The target is the acetate operon repressor from Caenimonas soli, possibly a single domain of it.

Target sequence: MRGLRHAVLTELVARVGETCNFTTLDGVDVLYLDRVEAPWPWRLQLDVGVHVPLHCTASGKLFLALMTHERRARVLGQLALARLTPNTLTTAAALREDCERTAANGYAVDREEFIAGLIAVAVPVRDAAGEVRAAMAVHGPIARLSLEQMLGHLPALNEAAARMSLLL

Starting binder sequence: SLAGKSVKEQKEYFRKTHDQLVEIQKDTKHPKQLKKFEDIFEEIINKPDEEFNAYDVVDLFAKMSFFFLKNPN

The predicted pose of the binder on its target:
Amino acid sequence: MRGLRHAVLTELVARVGETCNFTTLDGVDVLYLDRVEAPWPWRLQLDVGVHVPLHCTASGKLFLALMTHERRARVLGQLALARLTPNTLTTAAALREDCERTAANGYAVDREEFIAGLIAVAVPVRDAAGEVRAAMAVHGPIARLSLEQMLGHLPALNEAAARMSLLL
Amino acid sequence: SLAGKSVKEQKEYFRKTHDQLVEIQKDTKHPKQLKKFEDIFEEIINKPDEEFNAYDVVDLFAKMSFFFLKNPN
């Protein structure tokens, strides 16, 4: 299964030309299960097994948005909501508003909230029962791409997530 | 995207972003590292516009992301 999941991610990166990752919720953090890097001269070093914040990453906000009301309230009560950039959402009210948009859209957007100059989009990977088990995301620098271009990758990202759902 | 903007606009993005990130990190446990980053930032951003190129844009982004990811508050 790991080799097959890695192949889905590799084919996605070949299609979109940007670094992609495959993540899961681990307590109150996002855990990197796999990533494939686009062949750019610069790259962000977020290795497999790294934990990243829930409140300011595309995958993390996706998981927050798709939790039950009760779980989200409990998790938000545990988070420090640290400001990492000028764009980081640092209040429960701002995050709840973002979660409402994310749930309505079916994808989450990181607008330079984790790392200044970095944007990302994440979509859910669901099991056969419809439960969110993981996320797939594309990220890249605004030095190279706009949010509009990144959102143009949603069809490819959703197709890869559907393939990944068969390999959980 | 930043790549589609003039050099003047690219530098303005980085100056604004740098100043905001420094303010966020002003009570950091790593004041020597912040100073080193500020010196490197000024060296790159103060290149004449005709010498400031796409590699400098990527380099500034890489240096900002590396510094602030490695040295959280």
């Amino acid at each position: 299964m790991r080799g097959l999941r890695h192949a889905v991610l590799t084919e996605l990166v070949a299609r979109v030309g940007e670094t992609c990752n495959f993540t899961t919720l681990d307590g109150v953090d996002v855990l990197y299960l796999d990533r494939v890097e686009a062949p750019w001269p610069w790259r962000l070093q977020l290795d497999v097994g790294v934990h990243v914040p829930l409140h300011c990453t595309a995958s993390g906000k996706l998981f927050l948005a798709l939790m039950t009301h009760e779980r989200r309230a409990r998790v938000l009560g545990q988070l420090a909501l640290a400001r990492l950039t000028p764009n980081t959402l640092t209040t429960a009210a701002a995050l709840r508003e973002d979660c409402e948009r994310t749930a309505a859209n079916g994808y989450a957007v990181d607008r330079e909230e984790f790392i200044a100059g970095l944007i990302a989009v994440a979509v859910p990977v669901r099991d056969a029962a419809g439960e969110v088990r993981a996320a797939m995301a594309v990220h890249g620098p605004i030095a190279r791409l706009s949010l509009e271009q990144m959102l143009g990758h949603l069809p490819a990202l959703n197709e890869a997530a559907a393939r990944m759902s068969l390999l959980l | 995207s930043l790549a589609g903007k003039s050099v003047k606009e690219q530098k303005e993005y980085f100056r604004k972003t740098h100043d905001q990130l420094v303010e966020i990190q002003k009570d950091t446990k790593h004041p020597k590292q912040l100073k080193k980053f500020e010196d490197i930032f000024e060296e790159i951003i103060n290149k004449p516009d005709e010498e400031f190129n796409a590699y400098d844009v990527v380099d500034l982004f890489a240096k900002m992301s590396f510094f602030f990811l490695k040295n959280p508050n």

All structures and binding outcomes described here were computed, and none was measured.

The first candidate carried A3Q, in the binder's N-terminal loop, where Ala3 made a backbone hydrogen bond with the target's Ala143. Predicted binding was reduced. Gln3 lay against the target's Arg144, but the hydrogen bond was gone, suggesting that side-chain contact was a poor substitute for backbone pairing.

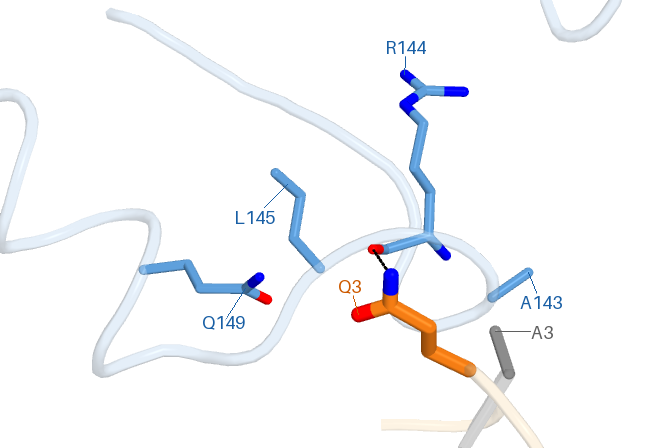
A3Q near the target's Ala143 and Arg144, with the old side chain gray, the new one orange and target residues blue. In every panel, a dashed line is a polar contact in that particular model; the text counts only contacts that most of the models share.

Next came S1Y/Y13F/L21Q. Ser1 rested on the target's Leu145 and Ser146. In helix 1, Tyr13 hydrogen-bonded to the target's Glu112 and Gly117 backbone, while Leu21 touched its Thr85 and Ala116. Predicted binding fell sharply, and the binder could not be placed reliably. Losing the tyrosine hydroxyl or making position 21 polar could each have been responsible.

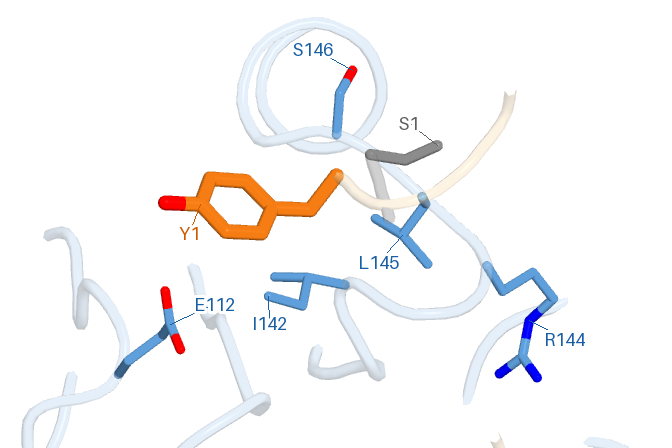
S1Y, overlaid on the earlier pose, near the target's Leu145 and Ser146.

Y13F/L21R/I24L revisited those helix 1 sites and added Ile24, which lay against the target's Arg83, Thr85 and Pro86. Predicted binding was greatly reduced, again without a trustworthy pose. Phenylalanine cannot make tyrosine's side-chain hydrogen bonds, and arginine brings charge to a packing site, but neither effect was isolated.

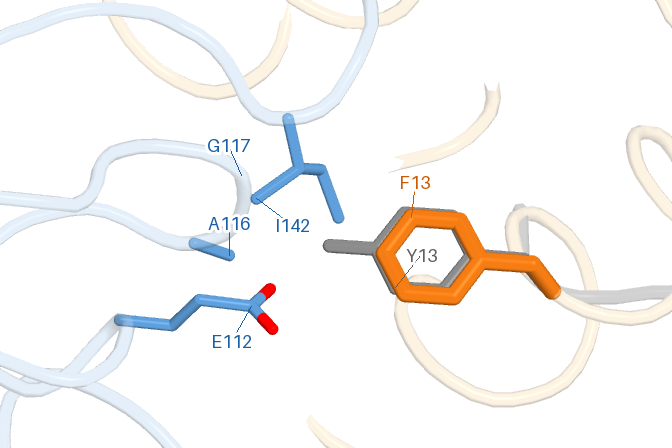
Y13F, overlaid on the earlier pose, near the target's Glu112 and Gly117.

D39E lengthened an acidic side chain in helix 2 that had no stable contact with the target. Predicted binding improved, and this candidate became the incumbent. Glu39 also stayed clear, although the binder's Gln25 now hydrogen-bonded to the target's Leu84 backbone and its Phe66 reached the target's Gln45. Any effect was presumably indirect, perhaps through glutamate's greater helix propensity.

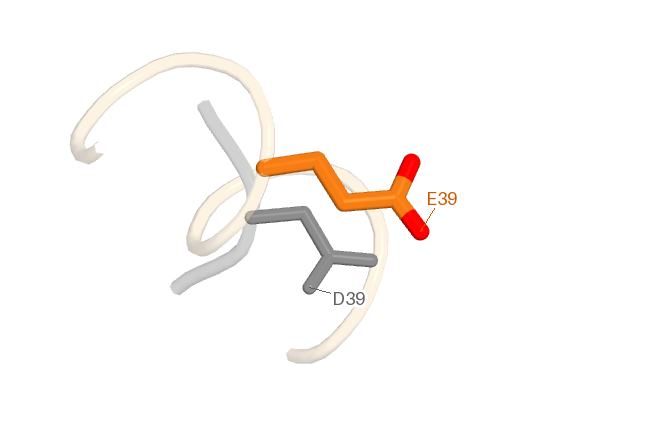
D39E, with no target residue close enough to be drawn.

L69I altered a helix 3 leucine nestled against the target's Leu46, Phe114 and Ile115. The mutation reduced predicted binding. Of those partners, Ile69 kept only Ile115. Isoleucine branches closer to the backbone and probably could not span this hydrophobic patch.

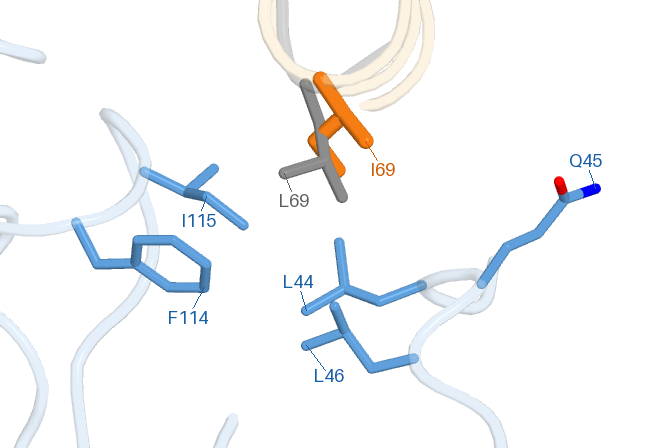
L69I beside the target's Leu46, Phe114 and Ile115.

L21K/F61Y changed Leu21 together with Phe61, a helix 3 residue surrounded by the target's Trp42, Gly117, Leu118 and Pro141. A large reduction in predicted binding followed, with no dependable pose. The added hydroxyl may have suited these nonpolar surroundings poorly. However, every candidate with a polar residue at 21 had lost its pose, making that change a common suspect.

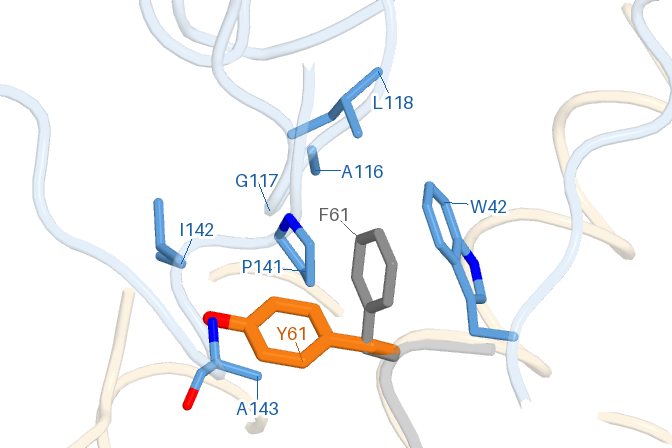
F61Y, overlaid on the earlier pose, among the target's Trp42, Gly117, Leu118 and Pro141.

In D59N/A62L, both in helix 3, Asp59 had no lasting partner and Ala62 touched the target's Trp42. Predicted binding was greatly improved, giving a new incumbent. The binder shifted: Asn59 hydrogen-bonded to the backbone of the target's Arg43 and Gln45, and Leu62 met its Gln45, Leu46 and Ile115. The binder's Ala3 switched backbone partners from Ala143 to Ile142. Unlike aspartate, asparagine can donate hydrogen bonds to exposed carbonyls, a plausible advantage, though the two mutations were not separated.

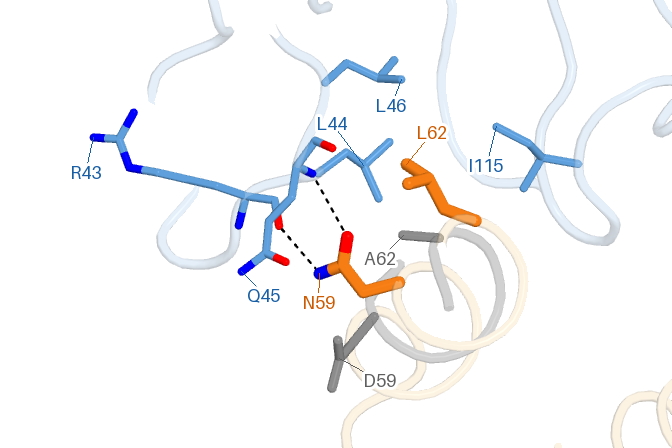
D59N/A62L, with the old binder overlaid on the new pose, near the target's Arg43, Gln45, Leu46 and Ile115.

S65T added a methyl group to a helix 3 serine that touched the target's Phe114 and hydrogen-bonded to its backbone. Predicted binding was essentially unchanged, so the incumbent stayed. Thr65 preserved the bond and also reached the target's Ile115, apparently to little benefit.

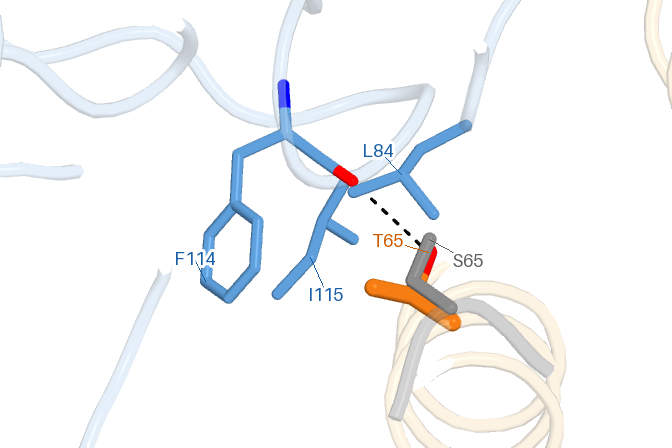
S65T beside the target's Phe114 and Ile115.

The candidate I24D/L62V/K63T replaced Ile24, on the target's Arg83, Thr85 and Pro86; Leu62, on its Gln45, Leu46 and Ile115; and Lys63, which only grazed Gln45. Predicted binding remained about level, and the mutations were not kept. Asp24 retained only Arg83, Val62 traded Leu46 for Leu44, and Thr63 hydrogen-bonded to Gln45. Gains and losses may have cancelled.

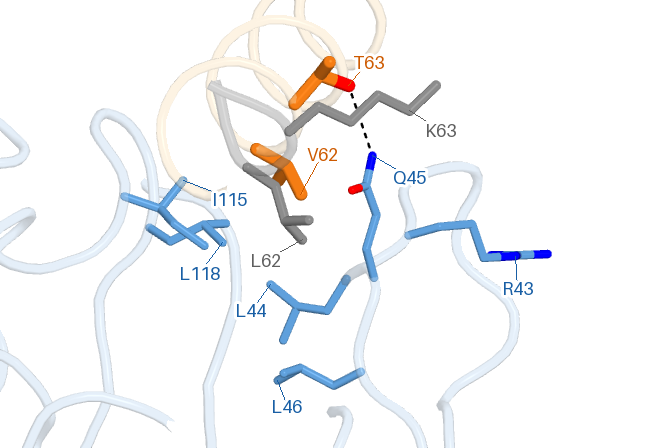
L62V and K63T near the target's Leu44, Gln45, Leu46 and Ile115.

K63Q/S65T combined mutations at Lys63, on the fringe of the target's Gln45, and Ser65, bonded to its Phe114 backbone. Predicted binding was severely reduced. Gln63 merely brushed the target's Arg43 and Gln45, while Thr65 lacked the hydrogen bond. Since S65T alone was neutral, K63Q or the combination was implicated, but the contacts hardly explained so large a loss.

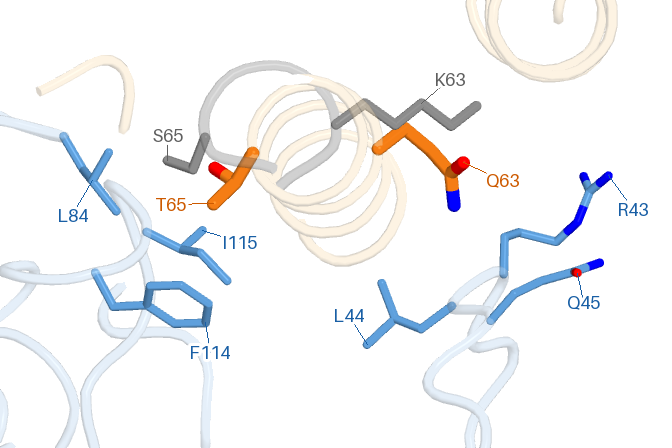
K63Q/S65T near the target's Arg43, Gln45, Phe114 and Ile115.

A54F/L62A/S65T ran along helix 3. Ala54 scarcely reached the target's Ala143, Leu62 lay on its Gln45, Leu46 and Ile115, and Ser65 bonded to its Phe114 backbone. This candidate improved predicted binding and took over as the incumbent. Phe54 covered the target's Pro141 and Ala143, Ala62 kept Ile115, and Thr65 held the hydrogen bond. The binder's Tyr55 also gained the target's Trp40, and its Gln10 bonded to the Ala143 backbone. The new ring plausibly filled an underused nonpolar surface, though it was not tested alone. Leu62 was evidently dispensable here, which pointed to Asn59 as the likelier source of the earlier gain.

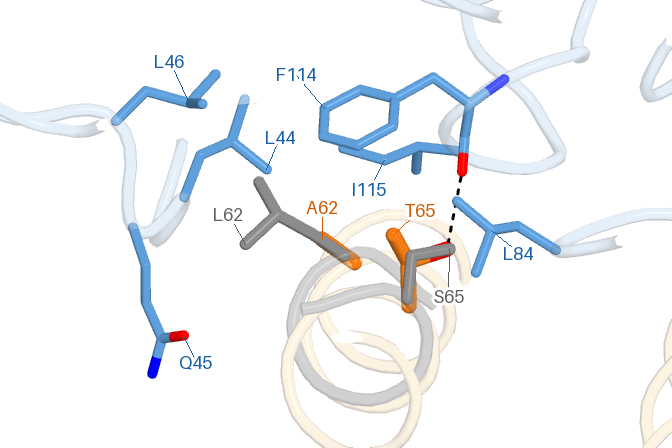
L62A and S65T near the target's Leu46, Phe114 and Ile115.

F66P/K70E changed Phe66, which sat against the target's Gln45, Leu46 and Phe114, and Lys70, which had no consistent contact. Predicted binding was reduced. Neither new residue engaged the target, and the binder's Thr65 lost its hydrogen bond. Proline probably distorted helix 3, although the charge reversal could also have contributed.

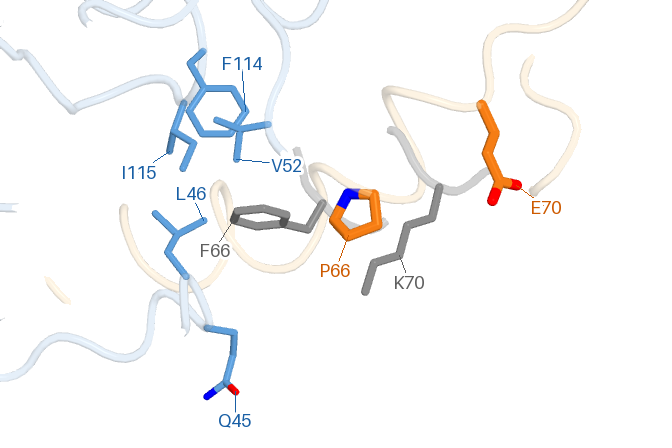
F66P/K70E, with the target's Gln45, Leu46 and Phe114.

A3M returned to Ala3, now paired with the target's Ile142 backbone and touching its Arg144 and Leu145. There was no appreciable change in predicted binding, and the incumbent stood. Met3 touched the target's Arg144 and Gln149 and preserved the pairing, consistent with the backbone mattering more here than side-chain size.

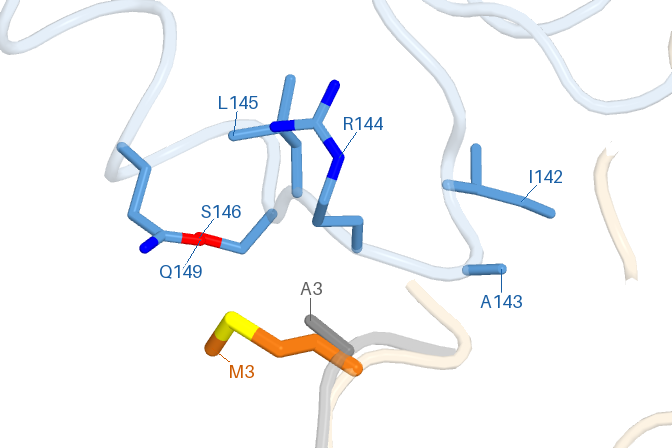
A3M near the target's Ile142, Arg144 and Gln149.

S1Q enlarged the terminal serine, which rested on the target's Ser146. Predicted binding held steady, and the mutation was set aside. Gln1 made the same contact, although the binder's Leu2 lost its backbone bond to the target's Ile142. The chain end seemed to tolerate a longer polar residue.

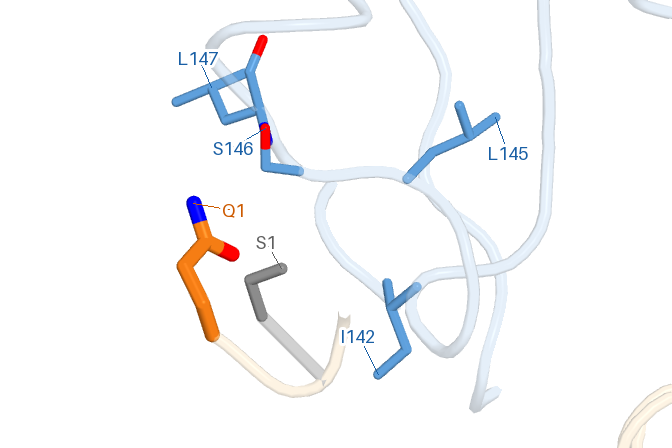
S1Q near the target's Ile142 and Ser146.

S1T/I24Y/F54V altered Ser1, on the target's Ser146; Ile24, on its Arg83, Thr85 and Pro86; and Phe54, on its Pro141 and Ala143. The combination reduced predicted binding. Thr1 and Tyr24 kept their predecessors' partners, whereas Val54 no longer reached Pro141, and the binder's Leu21 lost the target's Ala116. This fitted a need for bulk at 54 without proving it.

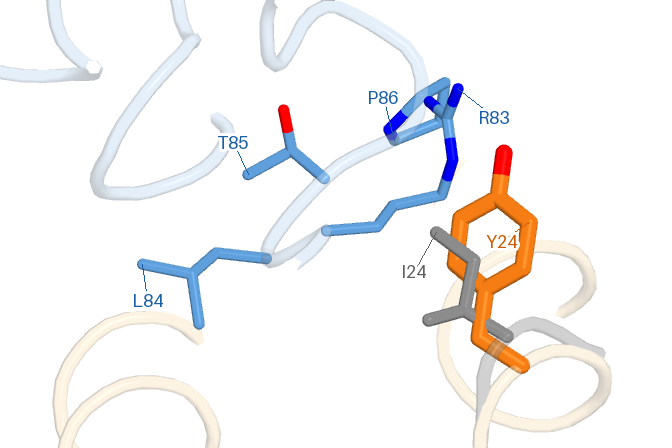
I24Y against the target's Arg83, Thr85 and Pro86.

In N59L/F61V/F66L, Asn59 had been hydrogen-bonded to the backbone of the target's Pro41 and Arg43, Phe61 had touched its Ala116, and Phe66 its Gln45, Leu46 and Phe114. Predicted binding declined. Leu59 only skimmed Arg43, Val61 kept Ala116, and Leu66 kept just Leu46. Leucine's side chain cannot hydrogen-bond, making position 59 a likely cause, though the smaller residues at 61 and 66 may have shared in it.

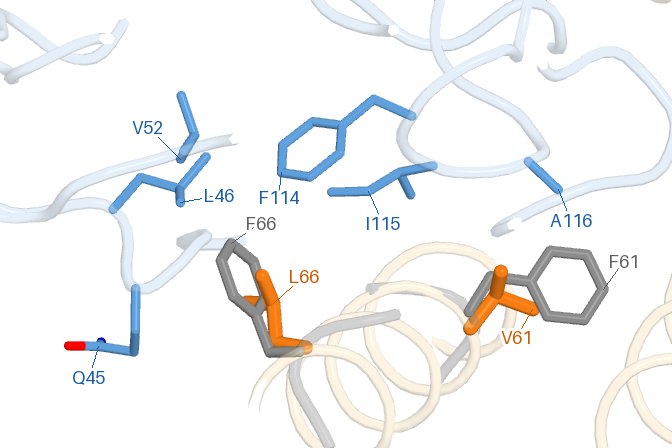
F61V and F66L near the target's Gln45, Leu46, Phe114 and Ala116.

F66R put a charged side chain in place of the ring lying on the target's Gln45, Leu46 and Phe114. Predicted binding was effectively unchanged, and the incumbent was retained. Arg66 hydrogen-bonded to the target's Gln45 and Leu44 backbone, so polar bonds apparently made up for lost hydrophobic packing.

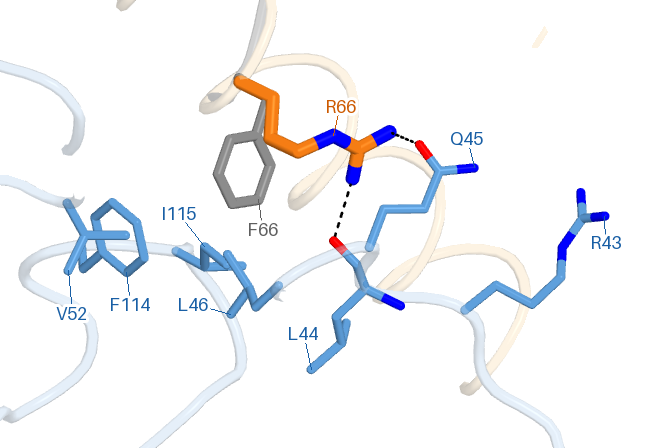
F66R near the target's Leu44, Gln45, Leu46 and Phe114.

The best design overall carried D39E/A54F/D59N/S65T, with position 62 back at alanine. Its interface was modelled with confidence, and its predicted binding was greatly improved over the start.

Final binder sequence: SLAGKSVKEQKEYFRKTHDQLVEIQKDTKHPKQLKKFEEIFEEIINKPDEEFNFYDVVNLFAKMTFFFLKNPN

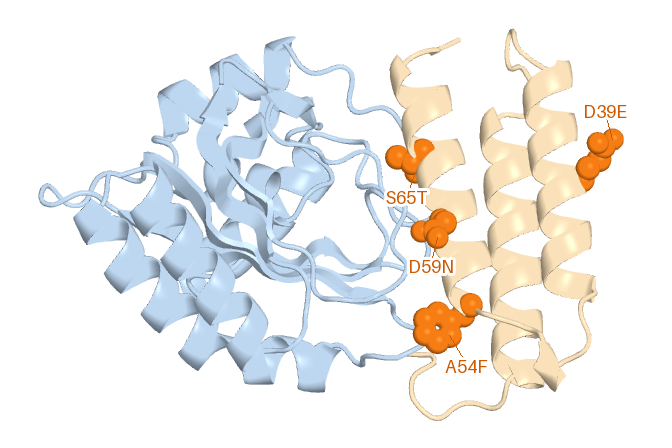
The final complex, with the target pale blue, the binder pale orange and side chains that differ from the start as orange spheres.

Against this target, the predictions favored a binder whose helix 3 combined hydrophobic packing with hydrogen bonds to exposed backbone. They favored a large nonpolar residue at 54 over the target's Pro141 and Ala143, Tyr55 and Val58 against its Trp42, and asparagine at 59 for the backbone around its Arg43. Serine or threonine at 65 suited the target's Phe114 backbone, with leucine at 69 packing nearby. Position 62 could stay small, and 66 accepted phenylalanine or arginine.

Elsewhere, the predictions favored Tyr13 bonded to the target's Glu112, leucine at 21 against its Thr85 and Ala116, and backbone pairing between binder residues 2 and 3 and the target's Ile142. Glutamate at 39 was preferred despite lying outside the interface. Gln3 and Ile69 were each disfavored alone. Polar residues at 21, Phe13, Val54, Leu59, Tyr61 or Val61, Gln63, and Pro66 or Leu66 also appeared best avoided, though that evidence came only from combined mutations.